The target, a zinc-binding dehydrogenase from Pseudomonadota, presents a largely hydrophobic site interspersed with charged side chains and backbone polar groups. A binder must cover the nonpolar surface without burying polar atoms that have no partner. Every structure and binding outcome here is computed, not measured.

Target sequence: MELASFPCAFTAAEGMIQRVRLGAERVLITGASGGVGSAAVQLAKRRGAHVTAVTSPAKADDLKALGADAALNRDDALPEIAFDVVLDLVGGPRWPALLEALAVRGRYVTSGAIAGPIVELDLRTLYLKDLTLIGSTRQAPKVFTDLVGYIERGEIRPVLAESYKLRELRAALEAFLEKAHMGKIGIEVAG

Starting minibinder: DEREEEIRDLLERAIKIFKKYGDSAYGKMAILIVFYFIYEFSDDDEFARSLQRELAEAILKKR

Here is the predicted structure of the unmutated complex.
Amino acid sequence: MELASFPCAFTAAEGMIQRVRLGAERVLITGASGGVGSAAVQLAKRRGAHVTAVTSPAKADDLKALGADAALNRDDALPEIAFDVVLDLVGGPRWPALLEALAVRGRYVTSGAIAGPIVELDLRTLYLKDLTLIGSTRQAPKVFTDLVGYIERGEIRPVLAESYKLRELRAALEAFLEKAHMGKIGIEVAG
Amino acid sequence: DEREEEIRDLLERAIKIFKKYGDSAYGKMAILIVFYFIYEFSDDDEFARSLQRELAEAILKKR
């Protein structure tokens, strides 16, 4: 396990949430069973949002335990004009339905495209509903400092997928201290 | 400067969280977030590495 492979379910999720300025609103989270998605459920619920998670049936109860108010299967029809915010990790052919699901003045943010990065955008949906579309990849310092605070106050919990990576943290830190191995392992991967 | 003070503050807080929660996933999560903050936002590679080493040593114990 490399340190570069630890990052960042929570920083990616918090970064999306800060960029869209999510409040106590209705939010749809796609890809919710993944690391970033399940972190986003917690972080959205922390803000008092009503959280609808798109996930598999097998994961719906886990996501509700993390705070999701509702779960939809990937193949379910999305309610129209039902969400103030969409956090999207999936992209793909169902992407246009995400914009139909947004209310007027709704906001969309993405940091992933698991089902495909190329989507069709009907510009009329964008401008007639006064939507805002946002990309998120590199996070501001505030994202990190806020997350440390959330941890100090017990407001978020590690997600299951991250638990496996965290068990290997000690070995990755030992490799970091052993000079040449850290140079190969991943501190430099992001540079 | 402000960034270095911010990094030091976060480092101390992460170590405190780790001492409180130990080898739990909870404590390790704080460590990772700060490790990446140092990686992403330090302008001085040698300074960043020294702080990351300090953090790793605090976690790994001396033997």

The binder has three helices, and helix 2 supplies the most contacting residues. Each candidate is built from and compared with the parent, the best design so far. Edits always refer to the binder.

## Candidate 1

Given R13Q, Y26I and R53Q, the model expects greatly diminished binding. In the parent, R13 forms a salt bridge with target E152, Y26 hydrogen-bonds to the backbone of target I151 and G154, and R53 rests on target L177. Glutamine lacks the charge and isoleucine the hydroxyl, but the candidate has no reliable placement on the target, so the cause stays uncertain.

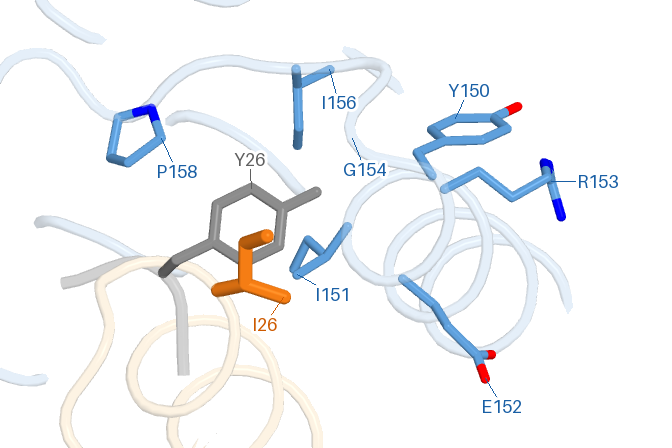
Y26I near target I151, G154 and P158, with the old side chain gray, the new one orange and target residues blue. Throughout, dashed lines are the polar contacts of just the one model drawn; some don't hold up in repeat predictions, and the text doesn't count them.

## Candidate 2

The predicted effect of R3M, I17Y, Q52M and L60I is much weaker binding. The original residues meet target P141, I151/E152, F176 and R170/L173/E174, respectively. Tyrosine adds bulk and isoleucine branches close to the helix backbone, either of which could disturb the fit. The modelled complex is too uncertain to tell.

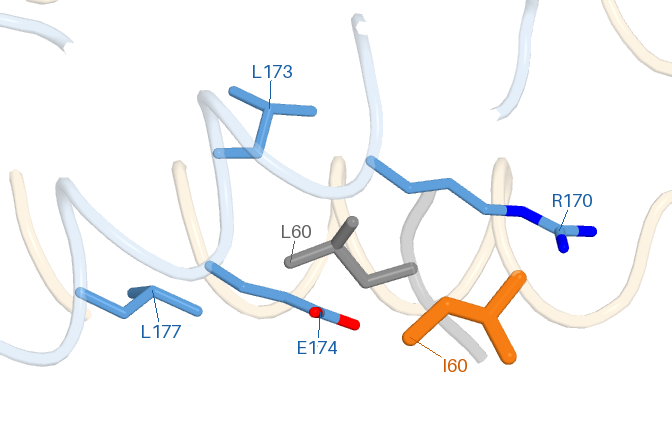
L60I beside target R170, L173, E174 and L177.

## Candidate 3

With L32M, V34A, E40D and E57Q, the candidate is predicted to be a looser binder than the parent. The shorter D40 loses the salt bridge to target R138, and A34 gives up a marginal contact with target V148. M32 trades target L166 for L3, while Q57 stays on target L177. Binder Y26 also loses a hydrogen bond, so several small losses may add up.

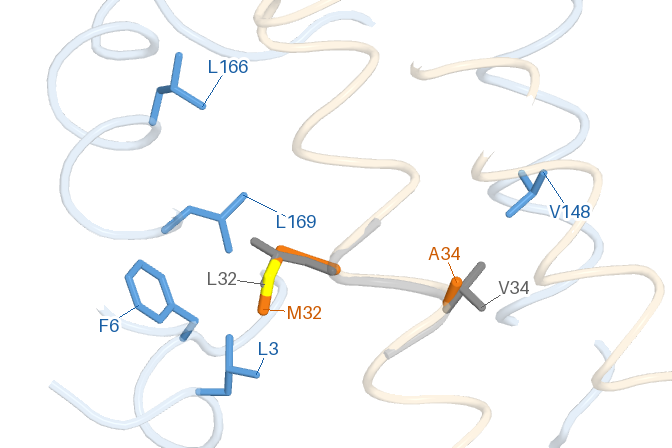
L32M and V34A with target L3, F6, V148, L166 and L169.

## Candidate 4

With Y26E, F35Y, Y36Q and Q52L in place, the binder is predicted to bind better. Y36 lay against target F144; Q36 keeps that contact, adds target P7 and hydrogen-bonds to T11 and the C8 backbone. Position 35 moves from target L3, L173 and F176 to F6 and L169, and as tyrosine it hydrogen-bonds to the A4 backbone. L52 extends from target F176 to M1 and L3.

E26 still covers target I151 and P158 but loses tyrosine's hydrogen bonds, and binder E40 loses its salt bridge. The new polar anchors may outweigh these costs, though no edit is isolated. All four pass into the new parent.

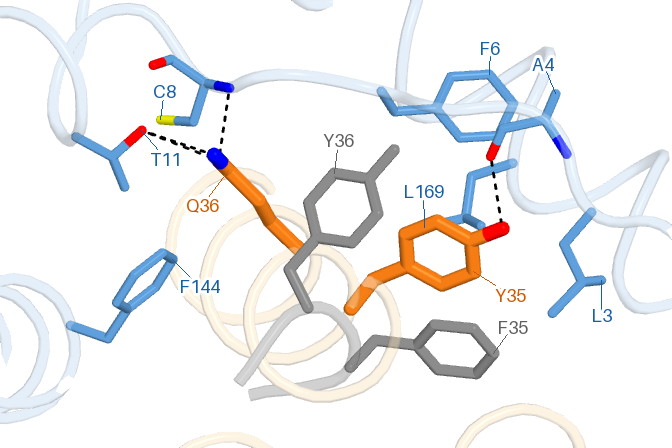
Y36Q and F35Y among target A4, F6, C8, T11 and F144.

## Candidate 5

For I31Y, L32W, I59L and L60M, predicted binding is much lower. W32 spreads from target K165 onto F6, P7, C8, L166 and L169, but Y31 leaves L166, and positions 59 and 60 both lose target L173. Binder Y35 loses its bond to target A4. The large rings may displace useful neighbours: touching more surface need not mean fitting better.

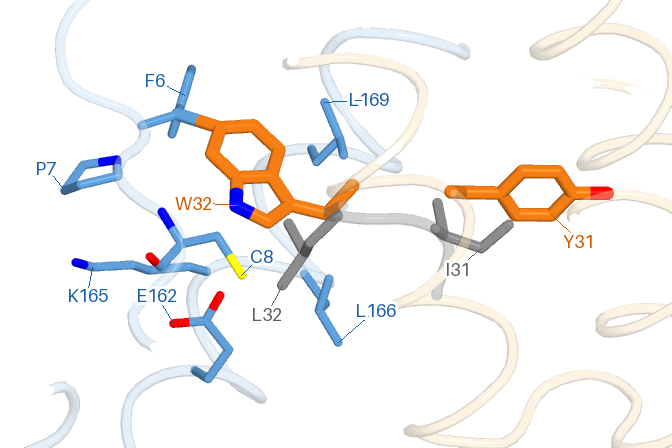
L32W and I31Y near target F6, P7, C8, L166 and L169.

## Candidate 6

Given R3K, F37M and E40W, the model expects essentially unaltered binding. K3 drops a faint contact with target P141. M37 covers target P141 and F144 as phenylalanine did, suggesting that a flexible hydrophobe can serve here. W40 turns a glancing contact with target R138 into packing and a backbone hydrogen bond, without net benefit. The parent stays.

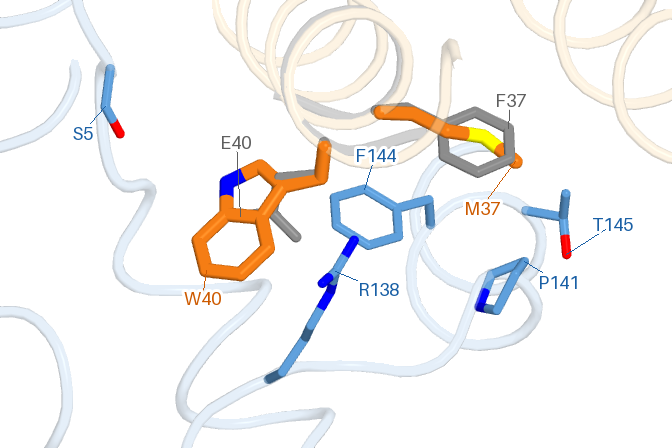
F37M and E40W beside target R138, P141 and F144.

## Candidate 7

The expected effect of A25L, M29K and A30S is far weaker binding. M29 fills a hydrophobic patch formed by target F10, I151, I156 and P158. K29 forms a salt bridge with target E162 but abandons both isoleucines, probably a poor exchange. L25 remains on target P158, and S30, like alanine, only grazes target I151.

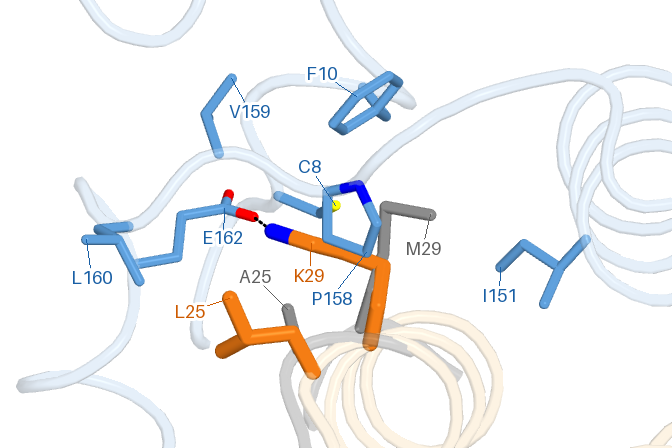
M29K and A25L with target F10, I151, P158 and E162.

## Candidate 8

R13N and Y35K yield a binder predicted to be much looser than the parent. Asparagine, short and neutral, loses both target V148 and the E152 salt bridge. K35 hydrogen-bonds to the backbone of target L3 and F6, but no longer packs against F6 and L169 as the ring did. Either loss could matter.

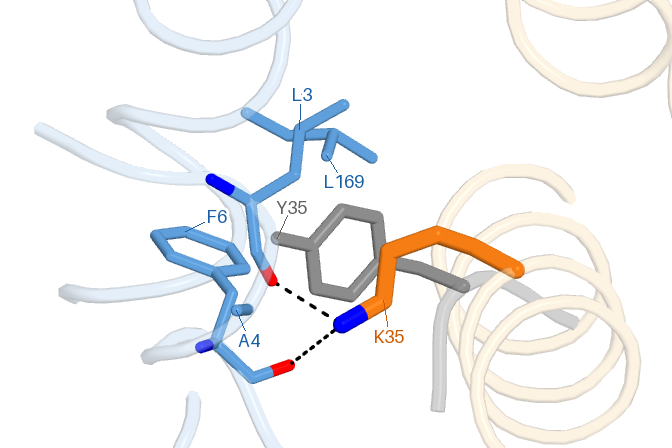
Y35K near target L3, A4, F6 and L169.

## Candidate 9

With I59V and R63Q in place, the binder is expected to bind better. V59 keeps isoleucine's contact with target L173 and its backbone hydrogen bond to R170, and now also packs against R170. A smaller side chain may let the helix end settle more closely. Position 63 has no lasting contact before or after, although removing its charge could contribute. Both edits enter the parent.

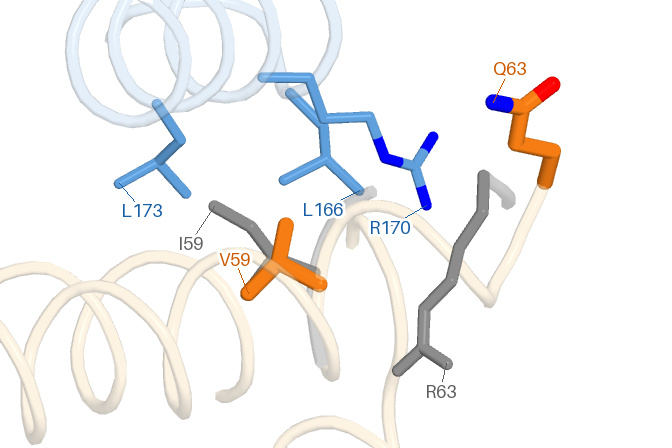
I59V and R63Q with target L166, R170 and L173.

## Candidate 10

For D23Q, K28I and L32K, predicted binding is lower. Q23 gains a contact with target L166, while I28 keeps L166 but loses L160, perhaps lacking lysine's reach. Position 32 only brushes target F6 in either form, but K32 brings a charge near that nonpolar residue and P7. Binder V59 also slips off target R170.

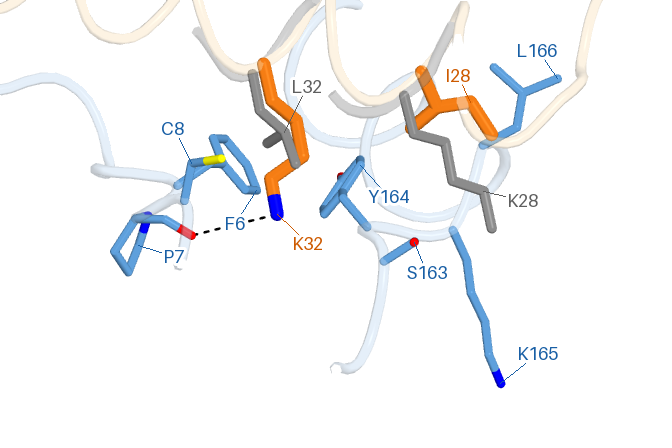
L32K and K28I near target F6, P7 and L166.

## Candidate 11

Given R3L and R13H, the model expects diminished binding. L3 in the binder makes firmer contact with target P141. H13 still meets target V148 and E152, but a hydrogen bond replaces the salt bridge, and nearby binder I17 loses target I151. Histidine is shorter and mostly neutral, so it probably substitutes poorly for arginine here.

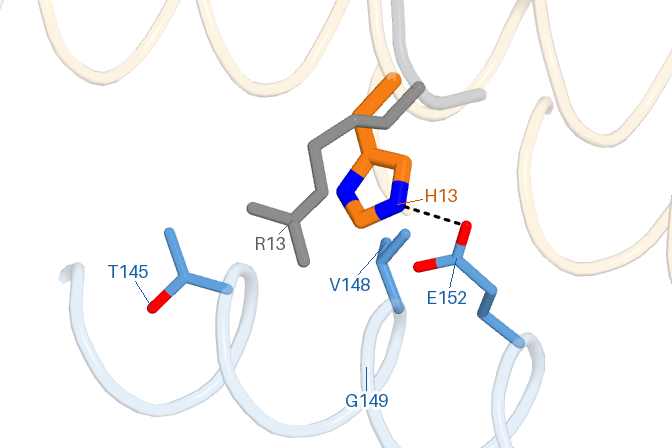
R13H beside target V148 and E152.

## Candidate 12

The computed effect of L10I, F41L and Q63H is much weaker binding. L10 spans target F144, T145 and V148, whereas I10 reaches only T145. L41 loses the ring's hold on target P141 and F144, and position 63 remains unengaged. Both hydrophobic swaps look conservative, yet both retreat from target F144, suggesting that shape and reach matter.

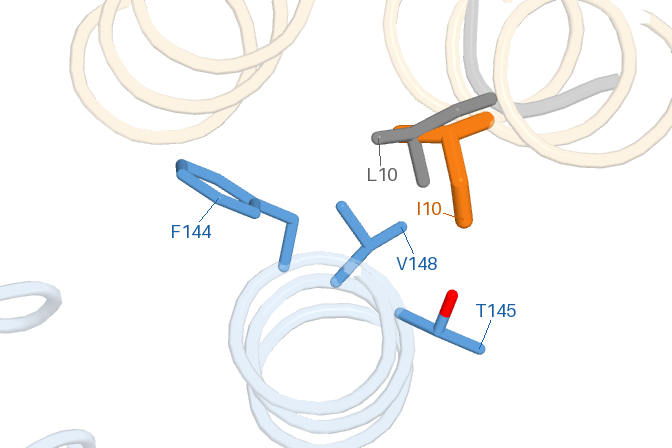
L10I with target F144, T145 and V148.

## Candidate 13

E26D, Y35F, L52F and A56V give a binder predicted to be far looser than the parent. Without its hydroxyl, F35 loses the bond to target A4 and shifts from F6 toward L3 and F176. F52 keeps target F176 but loses L3, so the two rings may be competing for space. D26 and V56 retain their partners, target I151/P158 and L173/L177.

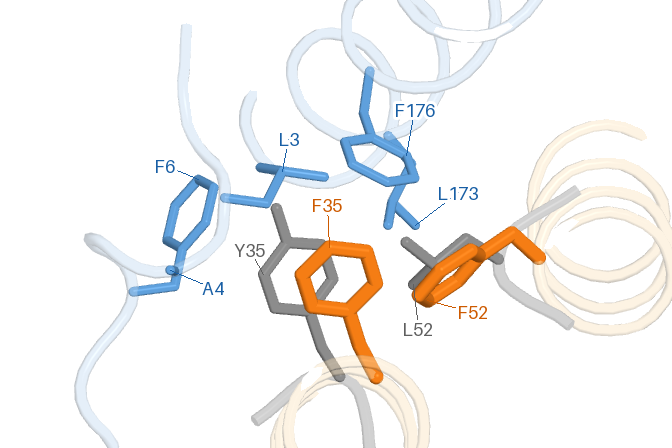
Y35F and L52F among target L3, A4, F6, L173 and F176.

## Candidate 14

With E6F and Y39K in place, the binder is predicted to bind worse. The new phenylalanine settles on target P141 and T145, which glutamate hardly reached. K39 keeps tyrosine's contact with target L3 and adds A4, S5 and a hydrogen bond to the L3 backbone. These local gains do not explain the result, but binder R13 and I33 lose packing on target E152 and V148, respectively.

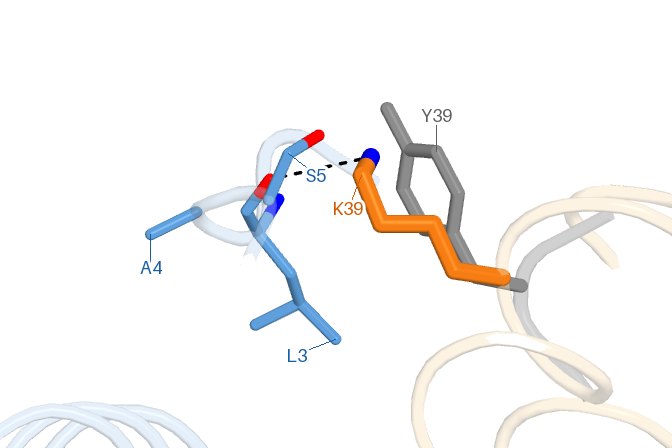
Y39K beside target L3, A4 and S5.

## Candidate 15

For A25P, D45P and L52F, predicted binding is higher. P25 keeps target P158 but loses L160, and neighbouring binder E26 gains a salt bridge with target R157. Position 45 stays off the target. Both prolines sit near helix starts, where their rigidity may steady the fold. F52 covers target L3 and F176 as leucine did; unlike in candidate 13, it is paired with binder Y35, so context may decide its value. All three edits are carried forward.

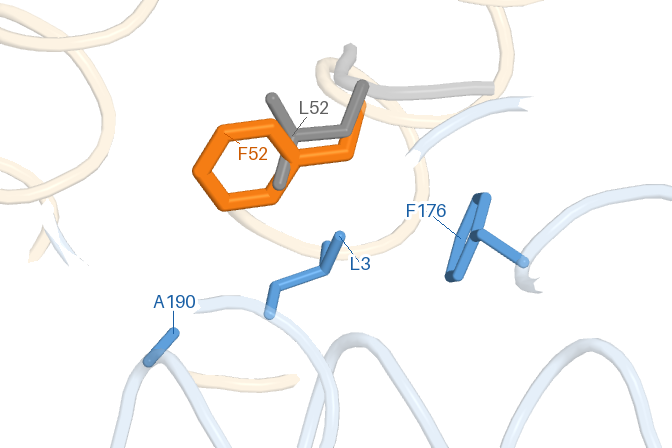
L52F with target L3 and F176.

## Candidate 16

Given Y35A, F37M and L60K, the model expects diminished binding. A35 touches target F176 but loses the A4 hydrogen bond and packing on F6, L169 and L173. K60 leaves target L173 and E174 and merely skims R170. The binder shifts, breaking salt bridges to target R157 and R170. M37 again keeps target P141 and F144, making the other two edits likelier causes.

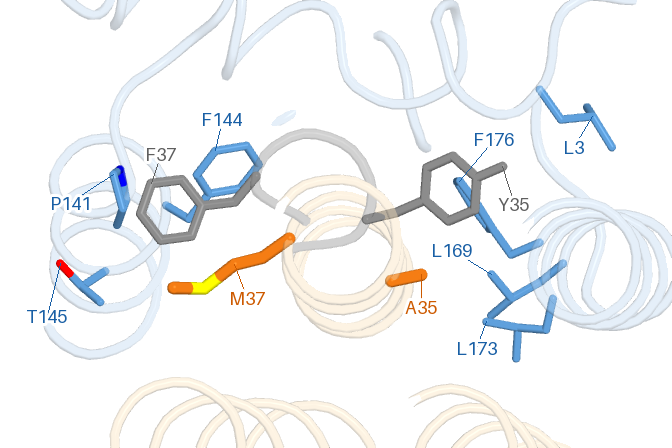
Y35A and F37M near target P141, F144, L169, L173 and F176.

## The resulting design

Candidate 15 is the overall best, with a confidently modelled interface and far better predicted binding than the start. It carries A25P, Y26E, F35Y, Y36Q, D45P, Q52F, I59V and R63Q.

Final sequence: DEREEEIRDLLERAIKIFKKYGDSPEGKMAILIVYQFIYEFSDDPEFARSLFRELAEAVLKKQ

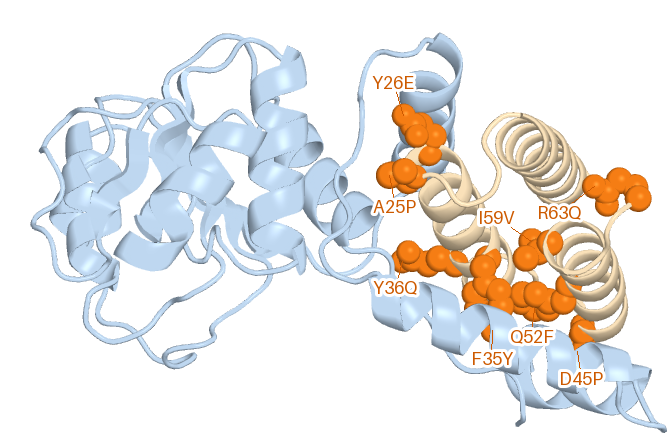
The final complex, with the target pale blue, the binder pale orange and side chains that differ from the start as orange spheres.

## What this target wants

The predictions favor well-fitted hydrophobes: binder L10, I33, F37 and F41 around target F144, and M29 against target F10, I151 and I156. On helix 3, they favor leucine or phenylalanine at 52 against target L3 and F176, with compact A56 and V59 and a leucine at 60 along the target's R170–L177 stretch.

They also favor polar groups with definite partners. Binder Y35 combines ring packing with a hydrogen bond to target A4, Q36 bonds to target C8 and T11, and R13, D23 and E26 pair with target E152, R170 and R157.

Because the edits came in groups, individual preferences remain inferences. The predictions argue against shortening or neutralizing binder R13, replacing Y35, putting lysine at 29, 32 or 60, crowding 31 and 32 with large rings, and losing reach at 10 and 41.